Substitutions in a nanobody designed against a Puccinia hydrophobin

The target is a hydrophobin from Puccinia graminis f. sp. tritici.

Target sequence: MKLSTTSFGIPMVILLFQLQASQVASFGCVNAGQDFPYPHCASKVRQESYSDGERIDVVDLIAAPWNGDFHYCDKDPFKTEACCKTDNPEFSVTKLILPDICHRPDGTRLLLN

Starting nanobody, numbered sequentially like the target: QVQLVESGGGLVQAGGSLRLSCAVSGRTFSTKAMGWFRQAPGKEREFVAGINWDGGITYVADSAKGRFTISRDNAKNSVYLQMDSLKPEDTALYYCAASKNGRYIFFIVSSPYTYWGQGTQVTVSS

Structure prediction before any mutation:
Amino acid sequence: MKLSTTSFGIPMVILLFQLQASQVASFGCVNAGQDFPYPHCASKVRQESYSDGERIDVVDLIAAPWNGDFHYCDKDPFKTEACCKTDNPEFSVTKLILPDICHRPDGTRLLLN
Amino acid sequence: QVQLVESGGGLVQAGGSLRLSCAVSGRTFSTKAMGWFRQAPGKEREFVAGINWDGGITYVADSAKGRFTISRDNAKNSVYLQMDSLKPEDTALYYCAASKNGRYIFFIVSSPYTYWGQGTQVTVSS
């Protein structure tokens, strides 16, 4: 194997990989308030339609994945960090009541548009 | 097929208490989110309280906060509404409701709830 190409191939790949890894966002719920300890990732608001013609704004939540060190929300559509009252691994609530069920990690009410 | 039957309503003096029960028949009670709604004459049906499938979290409407408590007993296929410090404005027909999907917790509108009881009357005299 010729080592003359490793100075561009191997080191550059290692550096790019390290830079990508350093950009992973992280969070926890220690500052979210004592009633909101459970890390989740919230989806964008979606509309759910019902047979009576009503359309209701809904937010889906999943338990925030853990990488061994911290929780993170990095996969569409679940990119919003949330700290919730329940440890259910998967649930949905109306947009209207979401701020009463989940807070942001900084302890403010989780309001979505 | 799911049937919901409410009981425990009646006439009570203001400041008194009642406990409503909702007996649920059919398979899959333990997978459903449950709610209580009420309707006074001439008013729209309104949300009172909700409980997730395992009872781990509840939500009570602002008009009933601190006075009403929802609970469930999955072994008895039952949901309860304990109503304390009753007021004349609590007078209504109270409905038990169930969603098809237990992951829908704390919906405060009726459309997600697909199964309904016939209601039990609560009358609070001054």

All structures and effects on binding described here come from a structure prediction model, not from laboratory measurement.

The first candidate carries K32M, Y104R and S110R, and it ranks far better than the starting nanobody. In the binder's CDR3 loop, Tyr104 hydrogen-bonds to target Arg46 and Glu48; Arg104 instead forms a salt bridge with Glu48, despite lying near the positive Arg46. Binder positions 32 and 110 make no lasting contact before or after, so the charge pair is the likeliest explanation, although it is not tested alone. This candidate becomes the baseline on which further substitutions are made.

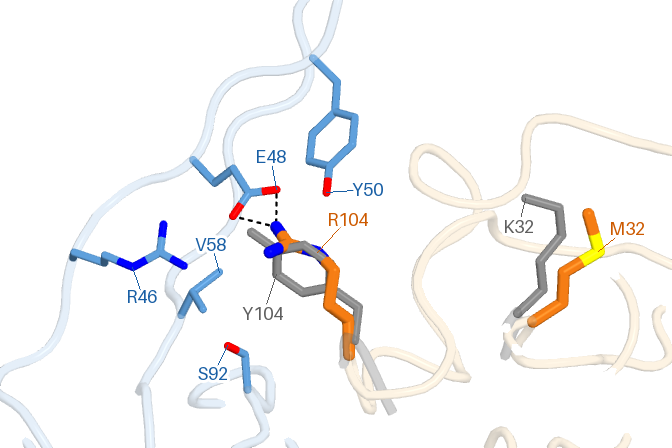
Y104R and K32M with target Arg46 and Glu48, showing old side chains in gray, new ones in orange and target residues in blue. Throughout, dashed lines are the polar contacts of just the one model drawn; the text counts only contacts that most of the models share.

Combining Y59Q, R104Y, I105Y and S111K is predicted to impair binding severely. The candidate cannot be placed reliably, so only the old contacts offer clues. It gives up the arginine that pairs with target Glu48 and puts a bulky ring in place of binder Ile105, which fits against target Phe91 and Val93. The baseline is kept.

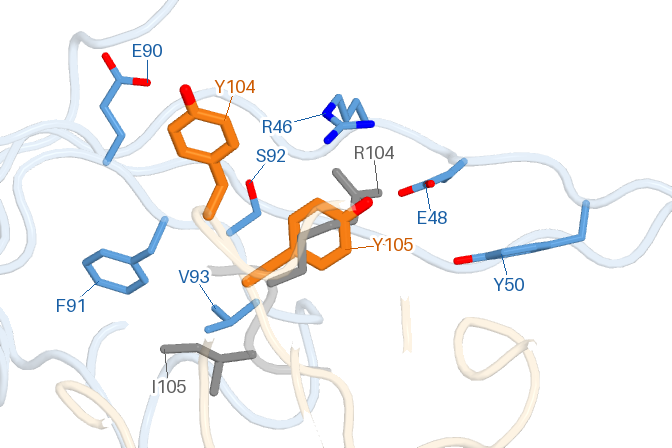
I105Y and R104Y with target Glu48, Phe91 and Val93.

With Y59H, R104H and F107V, the nanobody ranks far worse. Binder His59 still rests on target Ile97 and Asp100 but lacks the tyrosine's hydrogen bond, and His104 offers target Glu48 a hydrogen bond in place of a salt bridge. Binder Val107 loses the phenylalanine's contact with target Ile97. These losses may add up.

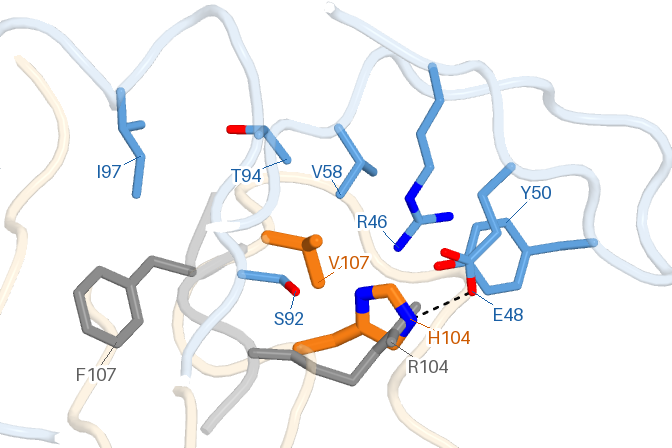
R104H and F107V with target Glu48, Thr94 and Ile97.

The set W53G, F107Y and I108F ranks worse than the baseline. Removing the binder's Trp53 side chain removes a hydrogen bond to target Asn88, while binder Tyr107 leaves target Ile97 to bond with Glu48 and Tyr50. The nanobody shifts: its Arg104 trades target Glu48 for Glu90, and its Arg103 loses a backbone bond to target Ser92. The new contacts apparently do not repay those displaced.

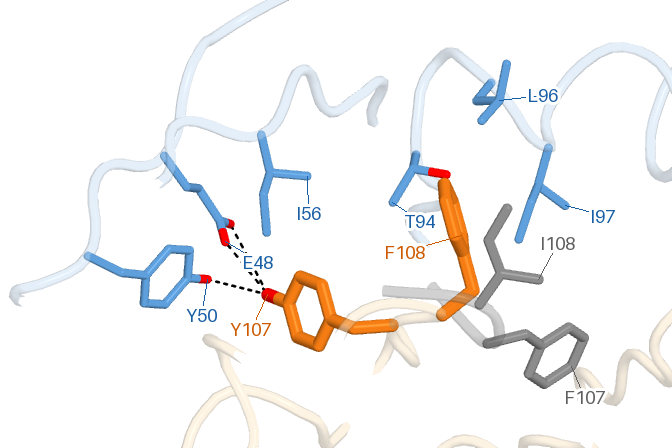
F107Y and I108F with target Glu48, Tyr50, Leu96 and Ile97.

Together, N52Y, I105V, F106L and I108V are predicted to be strongly deleterious. Binder Phe106 covers target Val58, Ser92, Val93 and Thr94, whereas leucine reaches only Val58 and Thr94. Binder Val108 merely grazes target Leu96, where isoleucine meets both Leu96 and Ile97. Shrinking neighbouring hydrophobic side chains plausibly loosens the fit, even though binder Tyr52 gains contact with target Phe91.

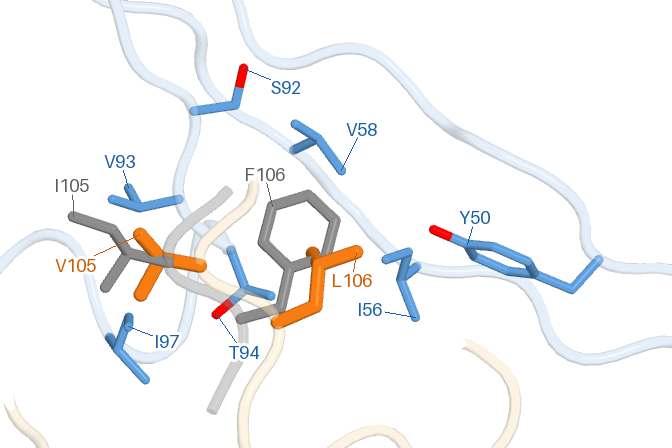
I105V and F106L with target Val58, Ser92, Val93 and Thr94.

A candidate bearing W53Y, I57Q, I105Q and S111K ranks far worse, and the model finds no dependable arrangement for it. In the baseline, binder Ile57 in CDR2 lies against target Lys85, Thr86 and Ile101, and binder Ile105 against target Phe91 and Val93. Burying polar glutamines at these sites may be costly.

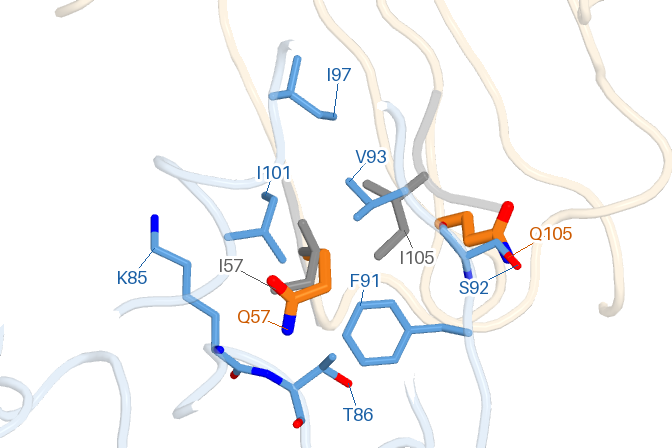
I105Q and I57Q overlaid on the baseline pose, with target Thr86, Phe91 and Val93.

D54F, F106A and V109L are predicted to impair binding greatly. The resulting complex is uncertain, but alanine cannot span the target strands as binder Phe106 does. Nor can a phenylalanine side chain reproduce the hydrogen bond from binder Asp54 to target Asn88. Either loss could contribute.

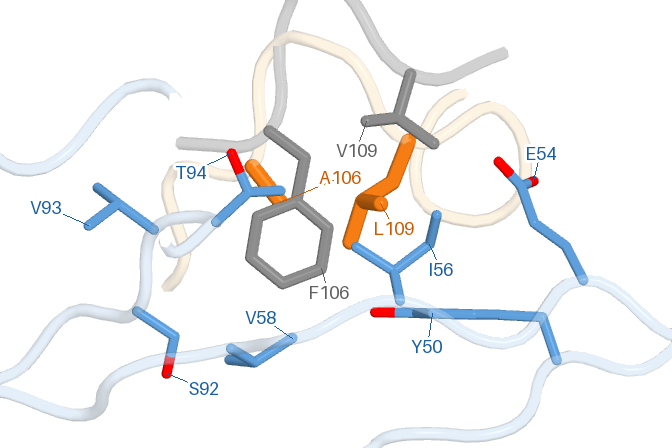
F106A and V109L with target Ile56, Val58 and Thr94.

The combination Y59R, R103F, R104Y and I105V ranks far worse and yields no trustworthy placement. It alters the binder's whole 103–105 segment, which in the baseline pairs backbone to backbone with target Ser92 and supplies the salt bridge to Glu48. It also replaces binder Tyr59, the partner of target Asp100, so no single cause can be assigned.

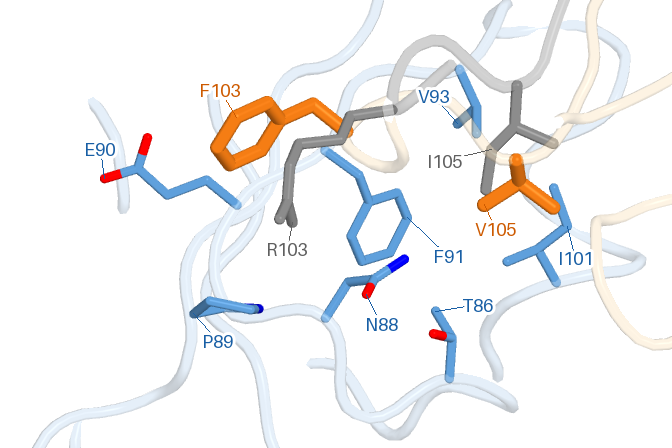
R103F and I105V with target Glu90, Phe91 and Val93.

I57L, I105L, P112A and T114D are predicted to be about neutral. Binder Leu57 keeps the isoleucine's contacts, and Leu105 retains target Phe91 and the backbone bond to Ser92 while losing Val93. Binder Ala112 keeps target Tyr50 but not Ile56, and position 114 stays out of contact. Aliphatic side chains of equal size seem tolerated at 57 and 105, but the baseline is unchanged.

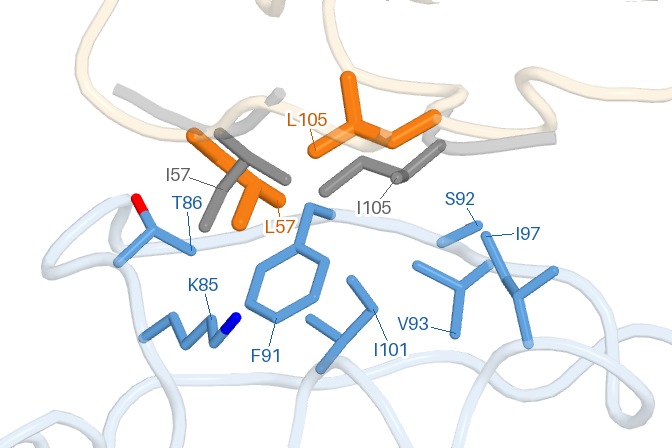
I105L and I57L with target Lys85, Thr86, Phe91 and Ile101.

Introducing N52S, V109A and S111Y makes the design rank far worse. Binder Ala109 hardly reaches target Ile56, on which the valine rests. Binder Tyr111 lies against target Tyr50, Asp52 and Glu54 but lacks the serine's hydrogen bonds to the acidic pair, and CDR2 loses its hydrogen bonds to target Asn88. Added bulk appears a poor exchange for these interactions.

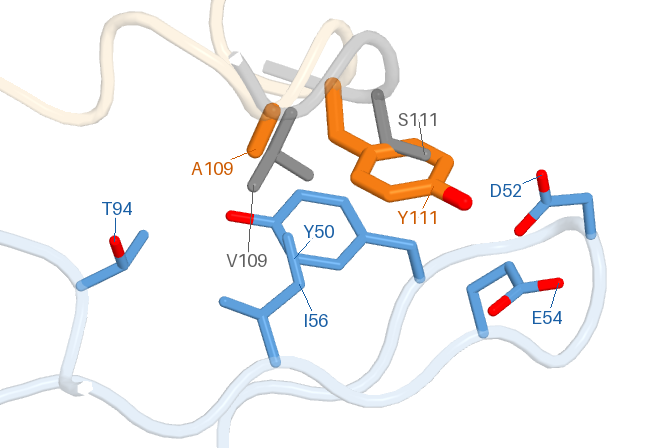
S111Y and V109A with target Tyr50, Asp52, Glu54 and Ile56.

The prediction for D54R, I105L and V109P is strongly deleterious, with no well-defined complex. Since Leu105 is tolerated in the neutral candidate, suspicion falls on its companions. Arginine reverses the charge at binder position 54, near target Asn88, and proline may distort CDR3 where Val109 meets target Ile56.

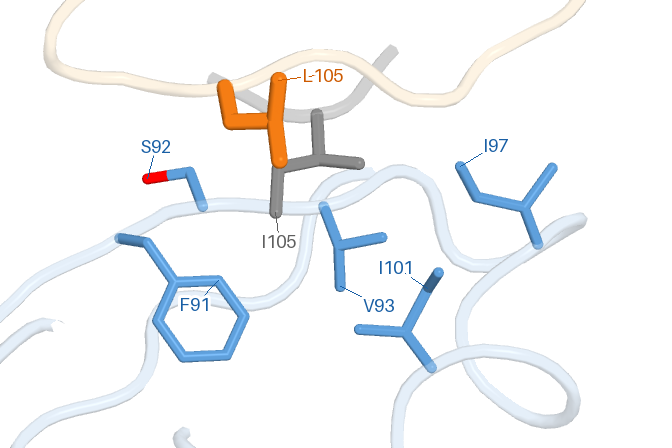
I105L overlaid on the baseline pose, with target Phe91 and Val93.

R104S, I105E and I108G give a candidate that ranks far worse. Binder Ser104 loses the salt bridge to target Glu48, and Gly108 leaves target Leu96 and Ile97. Binder Glu105 keeps neither the hydrophobic packing nor the backbone bond to target Ser92, probably because a carboxylate is ill suited to this nonpolar site.

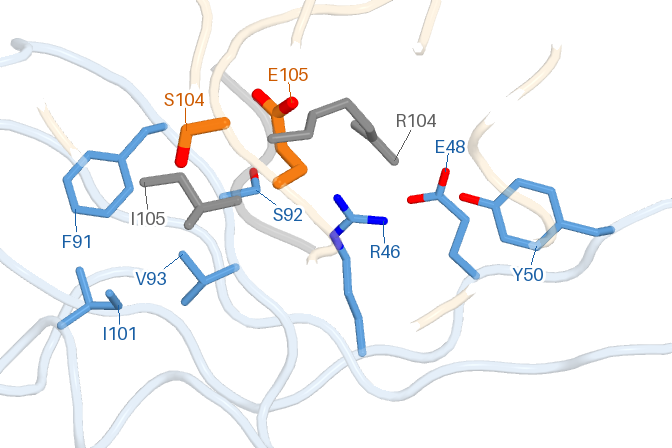
I105E and R104S with target Glu48, Phe91, Ser92 and Val93.

D54S, S99L, S111G and P112A are together predicted to improve binding. Binder Gly111 hydrogen-bonds to target Asp52 and Glu54 through its backbone, and Ala112 keeps target Tyr50 while releasing Ile56. New backbone bonds join binder Arg110 to target Glu54 and binder Ile105 to target Thr94. Glycine and the removal of proline may let CDR3 settle more closely, although binder Leu99, which makes no lasting contact, could act indirectly. The gain comes despite lost hydrogen bonds from CDR2 to target Asn88 and Asp100. All four substitutions enter the baseline.

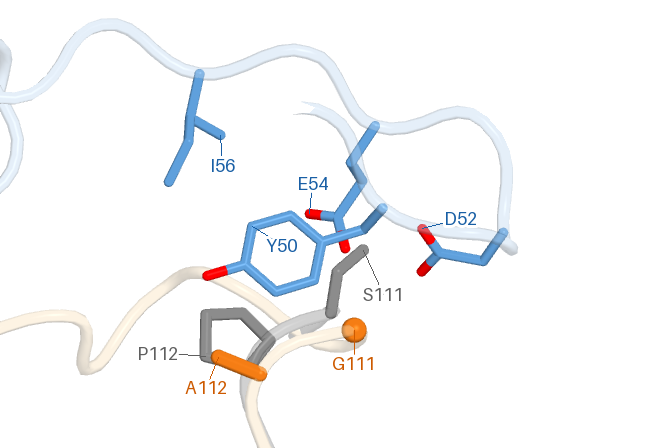
S111G and P112A with target Tyr50, Asp52 and Glu54.

Against this baseline, R103G, I105M, F106I and I108L rank far worse. Binder Met105 preserves the isoleucine's contacts and adds target Thr86. However, binder Ile106 retains only target Thr94 from the phenylalanine's broad footprint, Gly103 loses the backbone bond to target Ser92, and Leu108 makes only glancing contact. Extra packing at one position seems unable to offset losses around it.

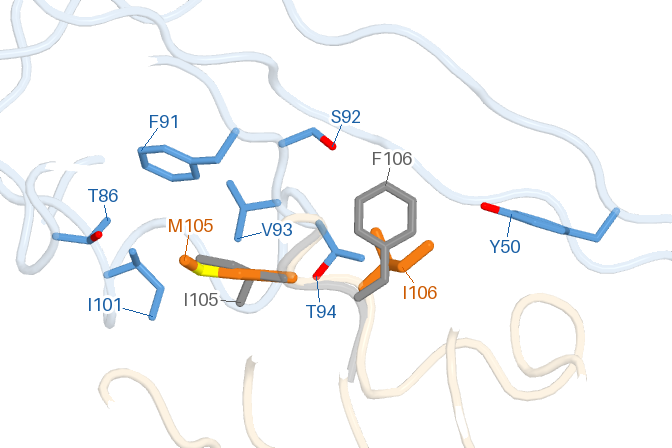
I105M and F106I with target Thr86, Phe91, Val93 and Thr94.

Y59M, F106K and I108P are predicted to be highly deleterious, and the nanobody's position becomes uncertain. Lysine would bring a charge to where binder Phe106 covers target Ile56, Val58 and Val93, while proline could strain the loop. Both explanations are inferred from the baseline's structure.

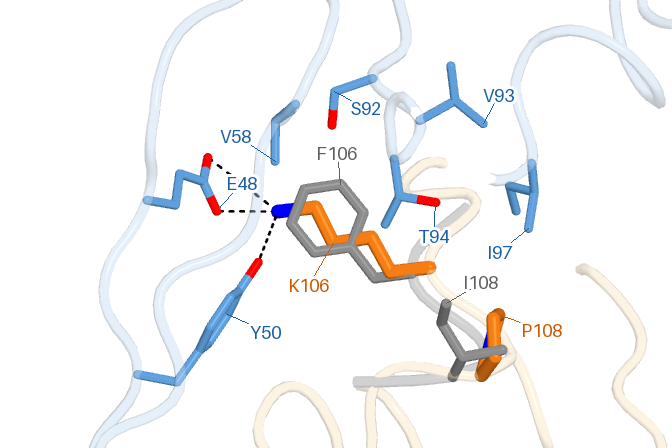
F106K and I108P with target Val58, Val93 and Ile97.

The pair Y59N and R103F ranks far worse. Binder Asn59 still touches target Ile97 but no longer Asp100, while Phe103 keeps the backbone bond to target Ser92 and adds contact with Asn88. Elsewhere, binder Ile105 loses its bond to target Thr94, and Ile108 its contact with target Ile97. These modest changes do not fully explain so large a drop.

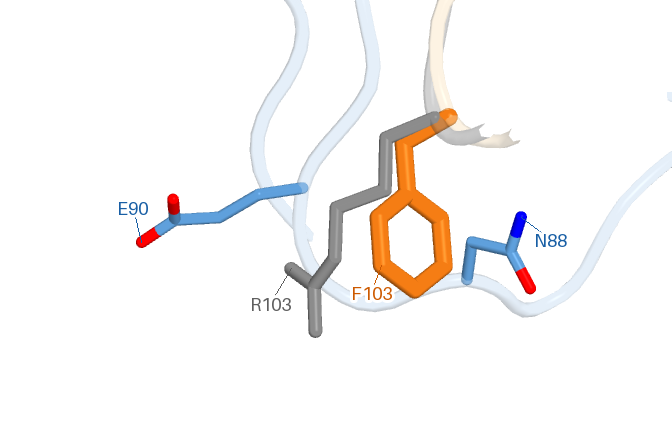
R103F with target Asn88 and Glu90.

A candidate with I57K, R103N, I108H and A112F is predicted to impair binding sharply, and no reliable complex emerges. Binder Ile57, beside target Thr86, becomes a lysine that might be repelled by nearby target Lys85. A phenylalanine at binder position 112 could also crowd target Tyr50.

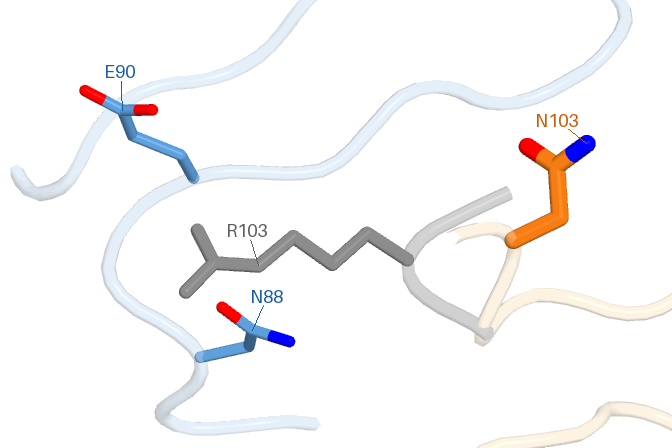
R103N overlaid on the baseline pose, with target Asn88 and Glu90.

With I105T and V109S, the design ranks far worse and has no settled orientation. In the baseline, binder Ile105 sits among target Phe91, Val93 and Ile101, and binder Val109 against target Tyr50 and Ile56. Both substitutions introduce smaller, polar side chains, suggesting that at least one site needs hydrophobic packing.

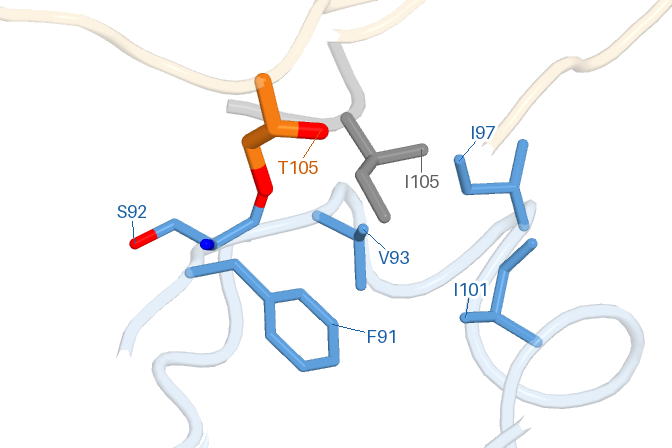
I105T with target Phe91, Val93 and Ile101.

With A33V and I108T, the design ranks better. Binder position 33 in CDR1 has no lasting target contact in either form. Binder Thr108 only brushes target Glu54 and Leu96, where isoleucine rests on Leu96 and Ile97, and binder Ile105 loses its contacts with target Thr94 and Ile101. The contacts do not explain the gain, although Val33 might support the loops from within. Both substitutions are kept.

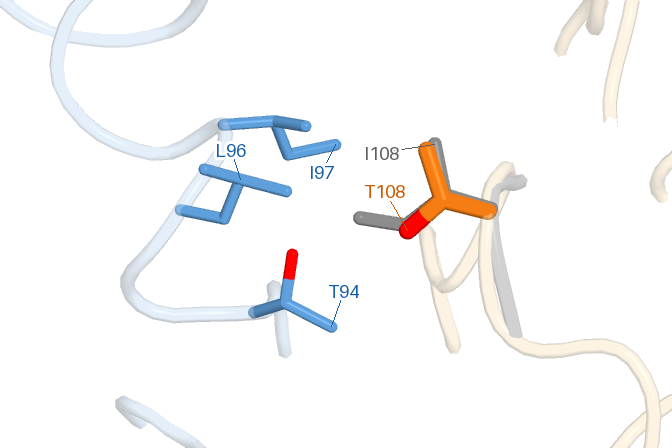
I108T with target Thr94, Leu96 and Ile97.

This candidate is the best overall, carrying K32M, A33V, D54S, S99L, Y104R, I108T, S110R, S111G and P112A. It ranks far better than the starting nanobody, and its interface is predicted with confidence.

Final sequence: QVQLVESGGGLVQAGGSLRLSCAVSGRTFSTMVMGWFRQAPGKEREFVAGINWSGGITYVADSAKGRFTISRDNAKNSVYLQMDSLKPEDTALYYCAALKNGRRIFFTVRGAYTYWGQGTQVTVSS

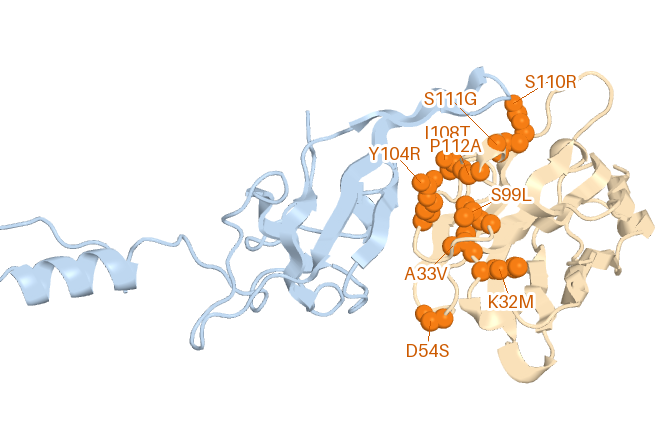
The final complex, with the target in pale blue, the binder in pale orange and side chains that differ from the start as orange spheres.

The predictions favor a binder whose CDR3 pairs its backbone with target Ser92 through positions 103 and 105 and covers the adjacent surface with hydrophobic side chains. That means isoleucine or leucine at 105 for target Phe91, phenylalanine at 106 for target Ile56, Val58 and Val93, phenylalanine at 107 for target Ile97, and valine at 109 for target Tyr50 and Ile56. In CDR2, an aliphatic residue at 57 and tyrosine at 59 extend the packing to target Thr86, Ile97 and Ile101.

Around this core, the favored design matches the target's acidic residues: binder Arg103, Arg104 and Arg110 pair with target Glu90, Glu48 and Asp52, respectively. Small residues at binder positions 111 and 112 suit the turn around target Asp52, and position 108 need not be a large hydrophobe. Because the substitutions come in groups, individual preferences remain inferences, but the predictions disfavor candidates that put polar residues at 105 or 109, remove the rings at 59 or 106, replace the arginines at 103 or 104, or add bulk at 111.